# Mutations in a minibinder against FliW

The target is flagellar assembly factor FliW from Thermotogales.

Target sequence: MLCETKVGEVEVSESKILVFERGIPGFEHLRKFTIVELEQTKPFRWLVSLEDANVALPIVNPWLVRVDYSFDLSEADREELKLESSDEIEVWVVVTIPAGVPSEASVNLFAPIVINKSRNLAKQVLLEGSEYKLRHRISEELERSNEILKRMQKE

Starting minibinder sequence: MFFFLEMFEELMKAAGKSPEEIEKEKKEFLAILDKLEKEVSKGPKNLSKEAKEALKLFAEAFKEWKKNQ

Predicted starting complex, target first:
């Protein structure tokens, strides 16, 4: 099925439609999204609304930026995602790119987008009580990640 | 957003690489990045040496690009 999105017209199969049952903070009325990959913007992806062609969020795999990224889902979050022990999950974080200073791009490690791949249910989870912030500069996180990997190379 | 691959190309041009070399290394980098994405979700202990090197190069390129802003 062809859908108009902020990144252009996209062919979307039903298996690629992600349902945010309560929307995303700031877009609570938008429930159907899909993830679009554009070669020129890799490794970033686009979380695009199928209900409002003006809405798209740049996202990235958080482990590419912060290699030791880790969190636990609360019981409430697991219930909302209908997660079972055998279900496959997928995790993305929103990227913020300041106008005029793209080298200062940051990722929201405080609020990952978690997807139950078995059911195509998704939620932006808030990691309350963690030390993660809404904006972690990609350059700083990449430097930190390589320091961690350098220490592990001593094996 | 689009600047990620443009940044990579600019750095390689500054290193004196030909367009043919740049296109080949772009394809190789994207393939390694895809492998890295699959590996990192299992934690840093499971990364191949090639994936660790790719992340190191990615971080160094980003840092160098930031200095030239």
């Amino acid at each position: 099925m062809l859908c108009e999105t902020k990144v252009g017209e996209v062919e979307v199969s039903e298996s690629k439609i992600l349902v945010f049952e309560r929307g995303i903070p700031g877009f609570e009325h938008l429930r159907k999204f899909t993830i679009v990959e554009l070669e020129q913007t890799k490794p970033f992806r686009w979380l695009v609304s199928l209900e409002d062609a003006n809405v798209a969020l740049p996202i990235v795999n958080p482990w590419l930026v912060r290699v030791d990224y880790s969190f636990d889902l609360s019981e409430a979050d697991r219930e909302e995602l209908k997660l079972e022990s055998s279900d496959e999950i997928e995790v993305w974080v929103v990227v913020t790119i300041p106008a005029g200073v793209p080298s200062e791009a940051s990722v929201n490690l405080f609020a990952p987008i978690v997807i139950n791949k078995s059911r195509n249910l998704a939620k932006q989870v808030l990691l309350e009580g963690s030390e993660y912030k809404l904006r972690h500069r990609i350059s700083e996180e990449l430097e930190r990640s390589n320091e961690i990997l350098k220490r592990m190379q001593k094996e | 957003m689009f600047f990620f691959l443009e940044m990579f190309e600019e750095l390689m041009k500054a290193a004196g690489k030909s367009p043919e070399e740049i296109e080949k290394e772009k394809k190789e980098f994207l393939a390694i990045l895809d492998k890295l994405e699959k590996e990192v979700s299992k934690g840093p202990k499971n990364l191949s040496k090639e994936a660790k090197e790719a992340l190191k190069l990615f971080a160094e390129a980003f840092k160098e690009w930031k200095k030239n802003q």

All structures and binding outcomes are predictions from modelled interfaces, not measurements.

## S41->P

Binder S41, in helix 2, only grazes target W63. The prediction for S41->P is that binding is sharply up. Proline rests against W63, binder E37 gains a backbone hydrogen bond to target N61, and binder V40 and P44 reach target L64 and D68, respectively. Some N-terminal contacts disappear. The rigid ring probably suits the tryptophan surface and helps position its neighbours. The mutation is kept.

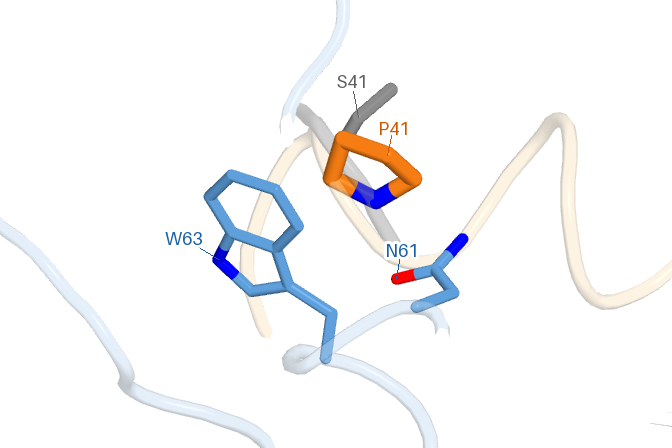
S41->P beside target N61 and W63, with the old side chain gray, the new one orange and target residues blue. The close-ups each come from a single predicted structure, whose polar contacts are dashed; the description keeps to bonds found in a majority of the models.

## F3->L, P41->S, K52->R and A59->S

Binder F3 contacts target T41, P41 contacts target W63, K52 target L149, and A59 target L142 and N146. If F3->L, P41->S, K52->R and A59->S are introduced, the computed verdict for binding is impairment. L3 only brushes the target, S41 trades W63 packing for a hydrogen bond to target N61, R52 retains L149, and S59 retains only L142. Removing the proline plausibly contributes, although the effects are not separated. None is kept.

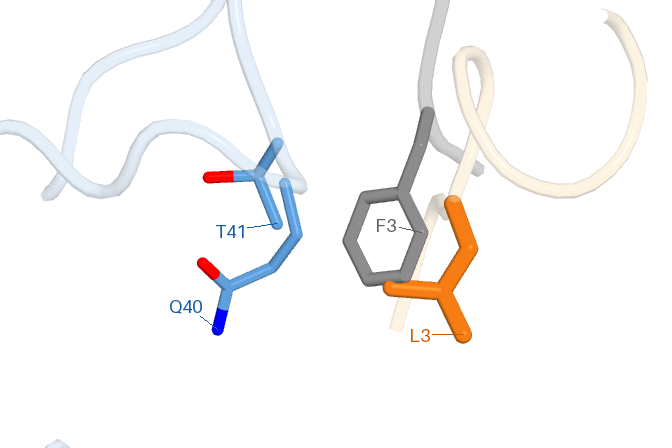
F3->L beside target Q40 and T41.

## F4->D, V40->F, F58->V and Q69->Y

Binder F4 lies against target P43 and F44, V40 against target W63 and L64, and F58 against target L142, while Q69 skims target S103. With F4->D, V40->F, F58->V and Q69->Y, modelling suggests the binder may well bind far less avidly. No reliable bound arrangement emerges. A charge on a nonpolar patch or crowding at position 40 could contribute, but neither is isolated. The variant is dropped.

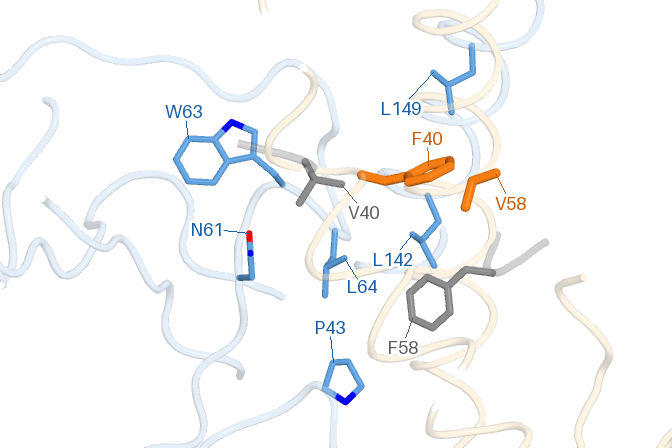
V40->F and F58->V laid onto the earlier design's pose, with target W63, L64 and L142.

## L55->M

Binder L55, in helix 3, bridges target L64 and L149. As long as L55->M is the sole change, the binder is predicted to greatly underperform the best design so far. Methionine keeps both contacts and adds target V67, but binder V40 loses L64, and binder K56 loses L149 and its hydrogen bond to target Q153. The cost may lie in these surroundings more than in methionine's own fit. Leucine is retained here.

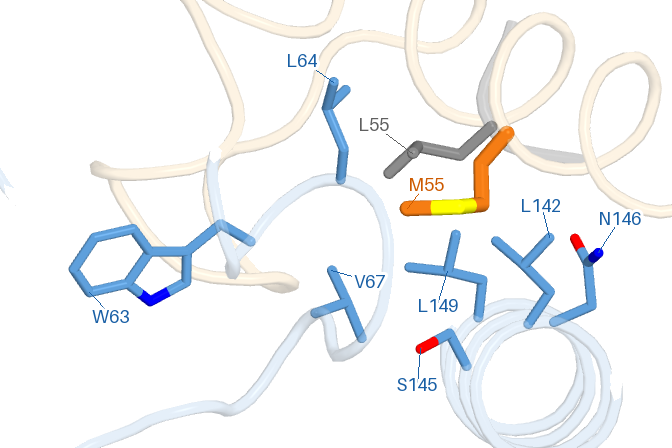
L55->M among target L64, V67 and L149.

## F3->S

Binder F3, in the N-terminal loop, leans on target T41. With F3->S, the binder is expected to bind much less tightly. It cannot be placed on the target with confidence, and the original T41 contact does not explain so large an effect. This variant is set aside.

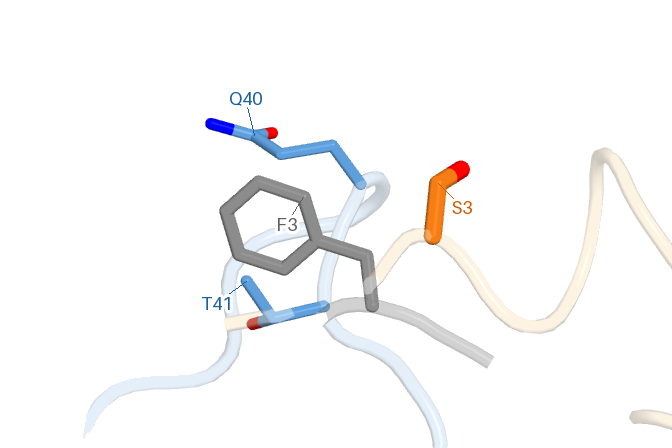
F3->S beside target Q40 and T41.

## M1->L

Binder M1 nestles among target W46, P58 and I97. The M1->L variant is predicted to leave this binder far less able to bind. Leucine holds only W46, and several contacts along the binder's helices also change. Methionine's long, unbranched side chain probably reaches surfaces that leucine cannot, even though both are hydrophobic. M1 stays.

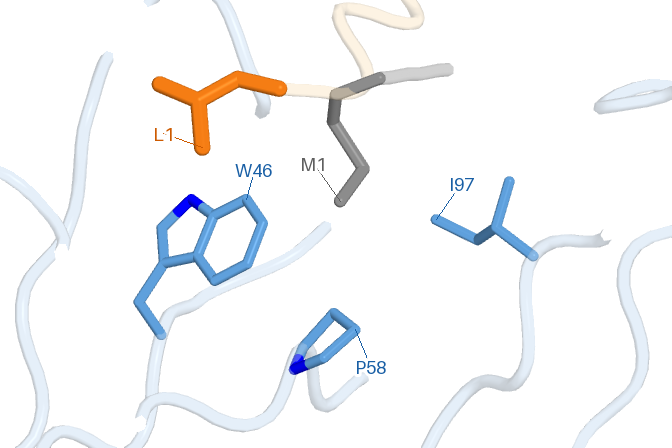
M1->L among target W46, P58 and I97.

## F62->A

Binder F62, in helix 3, covers target S103, I138, S139 and L142. The computed call for F62->A is that binding is steeply down. The model finds no dependable pose. Alanine's methyl group presumably leaves bare much of the surface that the ring buries. F62 stays.

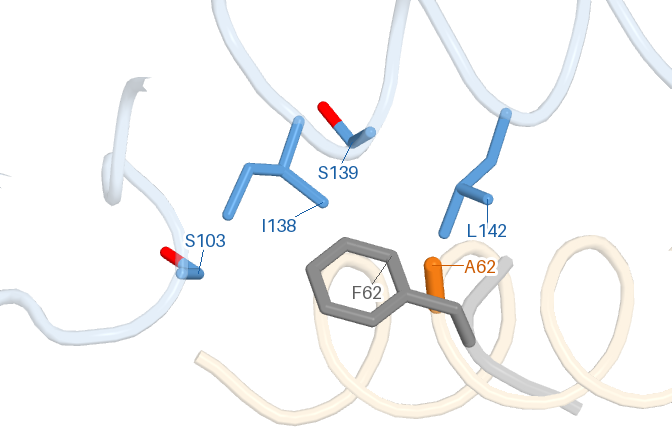
F62->A among target S103, I138, S139 and L142.

## F3->S, L55->M, K56->M and F58->L

Binder F3 touches target T41, L55 target L64 and L149, and F58 target L142. Binder K56 lies along target N146 and L149 and hydrogen-bonds to Q153. If F3->S, L55->M, K56->M and F58->L are introduced, the predicted verdict for binding is improvement.

S3 keeps T41 and hydrogen-bonds to the backbone of target Q40. M55 adds target V67, M56 spreads across target N146, L149, K150 and Q153, and L58 makes only glancing contact. Binder E60 gains a hydrogen bond to N146. Since F3->S and L55->M are each very unfavourable alone, their effects appear to depend on context. M56 may accommodate M55 better than lysine does, but no single mutation can be credited. All four are carried forward.

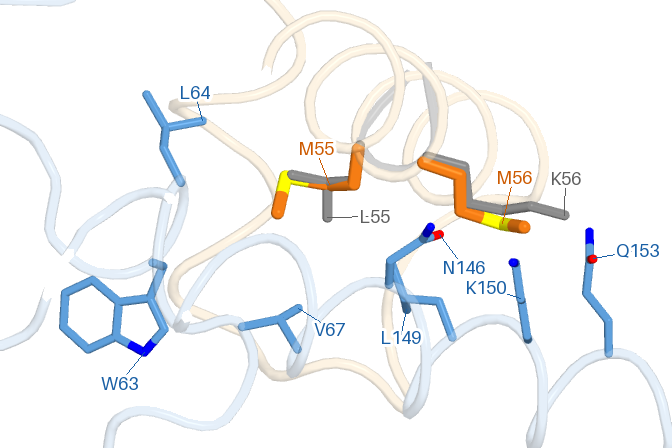
K56->M and L55->M with target L64, V67, N146, L149, K150 and Q153.

## F4->I

Binder F4, in helix 1, now contacts target P43, F44 and L142. With F4->I, the prediction is that the binder may well bind less avidly. Isoleucine touches only P43, suggesting that a shorter, branched side chain cannot span this patch as the ring does. F4 stays.

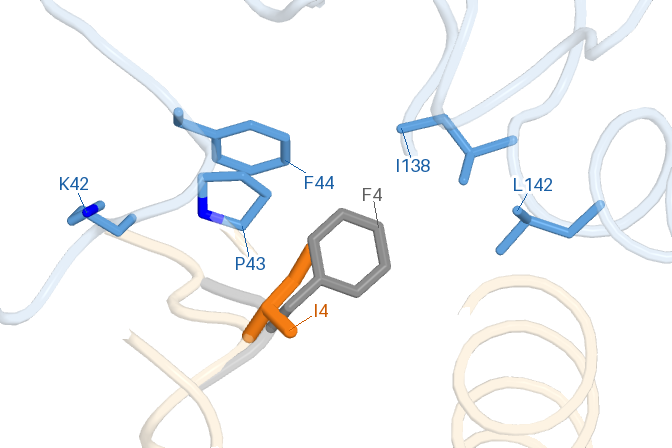
F4->I near target P43, F44 and L142.

## K52->R

Binder K52, in helix 3, lightly brushes target L149 and M152. With K52->R included, predicted binding closely tracks the best design so far. Arginine settles against L149 but forms no salt bridge, so the two long, positive side chains seem interchangeable here. The mutation is not adopted.

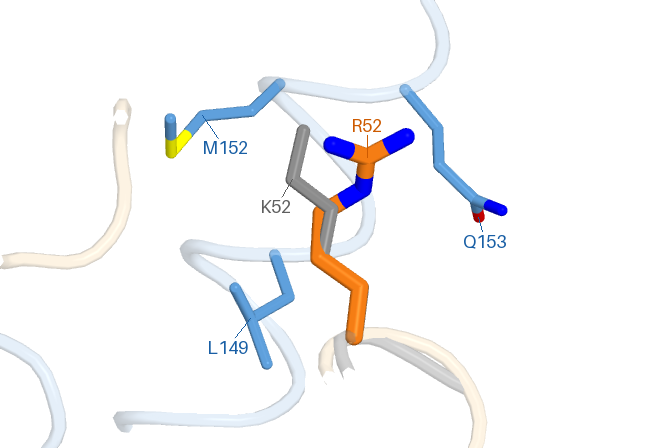
K52->R near target L149, M152 and Q153.

## L30->R, E37->V, P44->R and L58->V

Binder L30 contacts target E39 and K42. Binder E37 forms a salt bridge with target R45 and a backbone hydrogen bond to N61, and touches L64. Binder P44 meets target V67, D68 and M152, while L58 grazes target L64 and L142. With L30->R, E37->V, P44->R and L58->V, the binder is expected to bind far less tightly. Its placement becomes uncertain. Losing the salt bridge or the loop's rigid proline could matter, though the causes cannot be separated. All four are discarded.

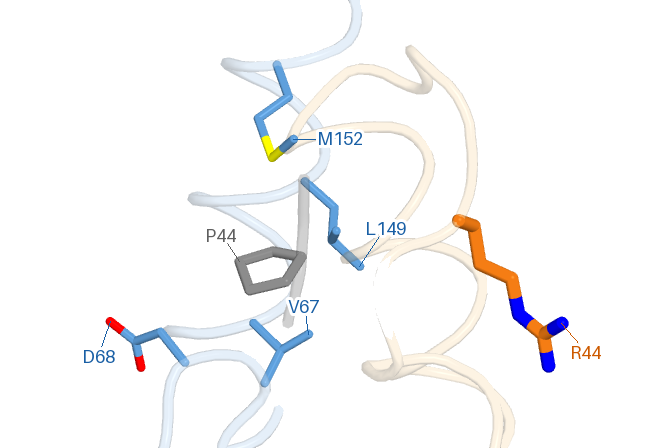
P44->R laid onto the earlier design's pose, near target V67, D68 and M152.

## M1->P

Binder M1 now touches target T41, F44, W46 and I97. The M1->P variant is modelled as leaving this binder much less able to bind. Proline makes no lasting contact, and binder L5, V40 and E60 each lose an interaction. The compact ring probably lacks the reach this site requires. M1 stays.

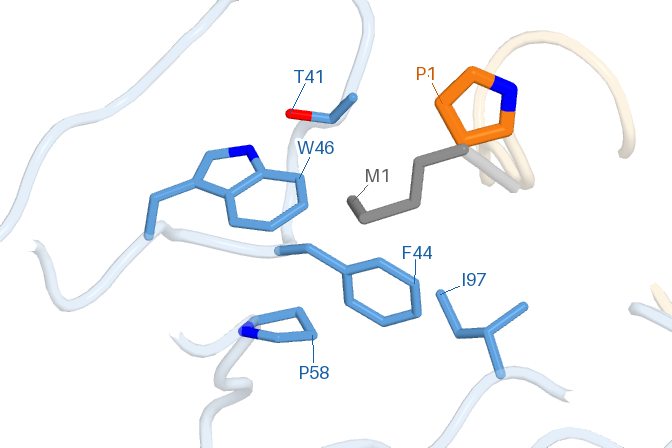
M1->P near target T41, F44, W46 and I97.

## V40->A

Binder V40, in helix 2, sits against target W63 and L64. The modelled call for V40->A is that binding is up. Alanine keeps only W63, but binder F4, E37 and M55 gain packing against target V65, N61 and S145, respectively. Losses include a salt bridge between binder D34 and target K42. A smaller side chain may let the helices seat more favourably overall. The mutation is kept.

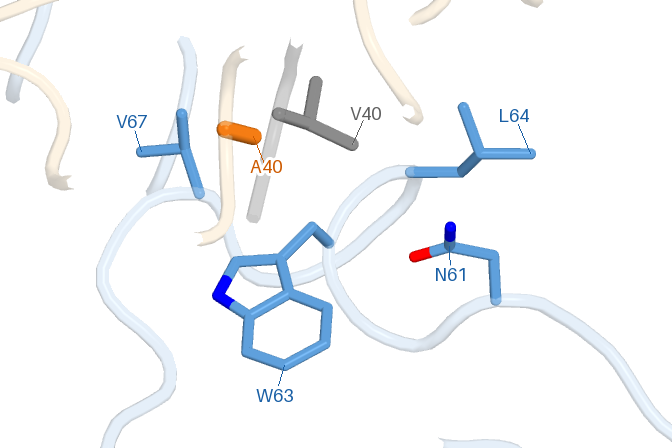
V40->A beside target N61, W63 and L64.

## K66->G

Binder K66, in helix 3, touches target S103, forms a salt bridge with E104 and hydrogen-bonds to S139. If K66->G is introduced, the predicted verdict for binding is severe impairment. Glycine merely skims target P102 and S103, and binder M1 loses target F44, P58 and I97. Removing the polar anchor, and perhaps loosening the helix, seems to unsettle the N-terminus too. K66 stays.

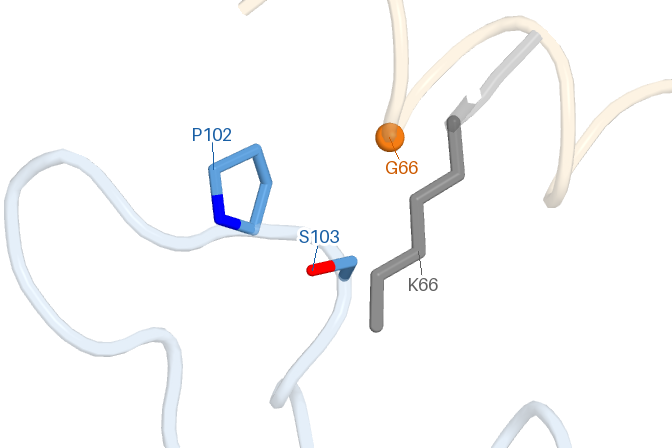
K66->G near target P102 and S103, with the old binder laid onto the new pose.

## E37->Q, K52->R, A59->E and E60->K

Binder E37 pairs with target R45 and touches N61 and L64. Binder K52 contacts target L149, A59 contacts target L142 and N146, and E60 hydrogen-bonds to N146 and pairs with target K150. With E37->Q, K52->R, A59->E and E60->K, the binder may well, by prediction, bind far less avidly. No trustworthy complex results. Plausible, unseparated causes are the removal of the salt bridges and a new charge against L142. None is kept.

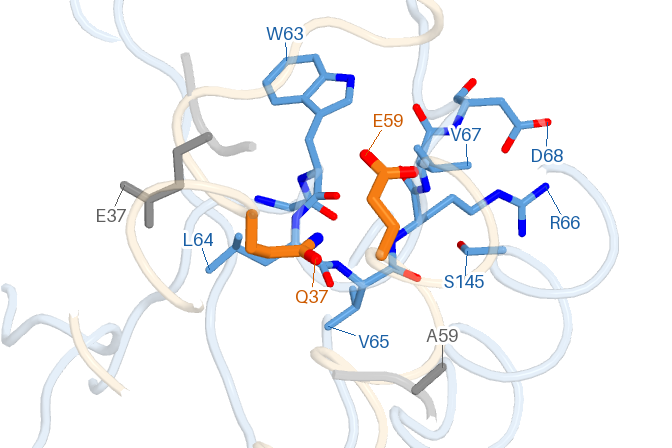
E37->Q and A59->E laid onto the earlier design's pose, with target W63, L64, V65 and S145.

## F4->Y, A40->L, A59->R and F62->R

Binder F4 contacts target P43, F44, V65 and I138, and A40 contacts target W63. Binder A59 meets target L142 and N146, and F62 covers target S103, I138, S139 and L142. As long as F4->Y, A40->L, A59->R and F62->R are included, the binder is predicted to fall far short of the best design so far. The bound geometry is unresolved. Added bulk and charge on largely nonpolar surfaces may be jointly responsible. The variant is dropped.

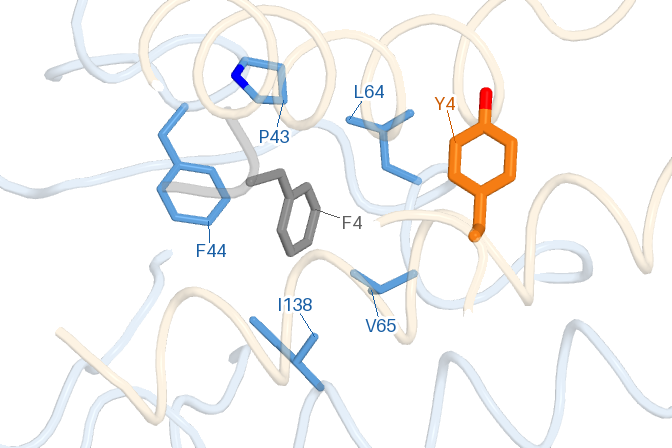
F4->Y laid onto the earlier design's pose, among target P43, F44, V65 and I138.

## A31->K

Binder A31, in helix 2, has no persistent target contact. With A31->K, the binder is expected to bind about as tightly. Lysine makes none either, probably because the position lies outside the interface. The mutation is not adopted.

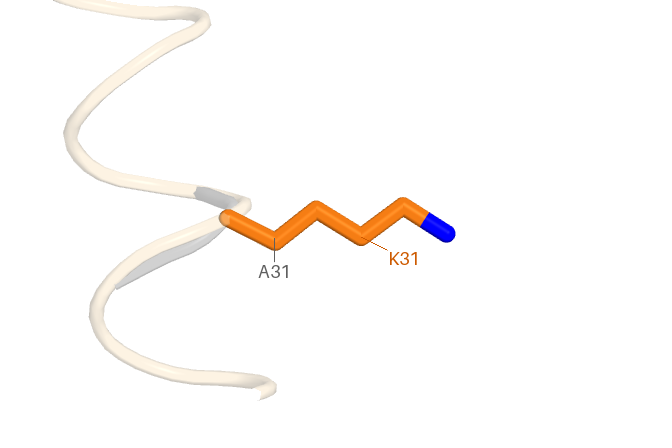
A31->K, with no target residue close enough to be drawn.

## Final design and the preferences of FliW

The overall best design carries F3->S, V40->A, S41->P, L55->M, K56->M and F58->L. It is predicted to bind far better than the starting design, with a confidently modelled interface.

Final sequence: MFSFLEMFEELMKAAGKSPEEIEKEKKEFLAILDKLEKEAPKGPKNLSKEAKEAMMLLAEAFKEWKKNQ

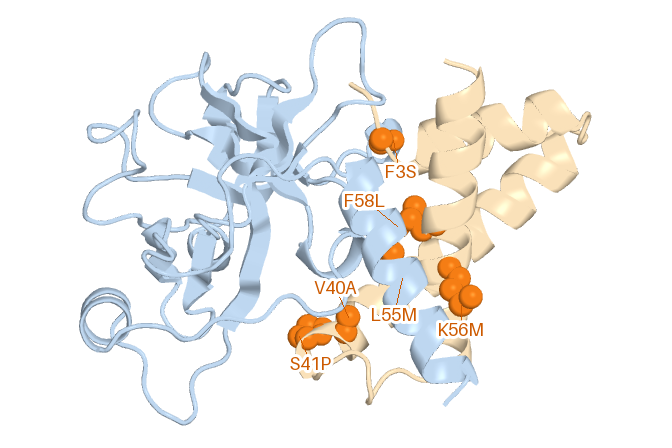
The final complex, with the target pale blue, the binder pale orange and side chains that differ from the start as orange spheres.

The predictions favor a long, flexible methionine at binder position 1, reaching target W46, P58 and I97. They favor phenylalanine at position 4, against target P43 and F44, and at 62, against target I138 and L142. Compact residues suit target W63: alanine at binder position 40 and proline at 41. Binder K66 supplies a positive charge for target E104, while binder E37 and E60 complement target R45 and K150, although neither glutamate is tested alone.

Binder M55 and M56 cover the surface around target L149, but are supported only as a set with binder S3 and L58. Positions 31 and 52 tolerate the positive residues tried, without benefit. The predictions argue against shortening binder M1, F4, F62 or K66 and, less conclusively, against adding bulk at position 40 or charge against the target's nonpolar patches.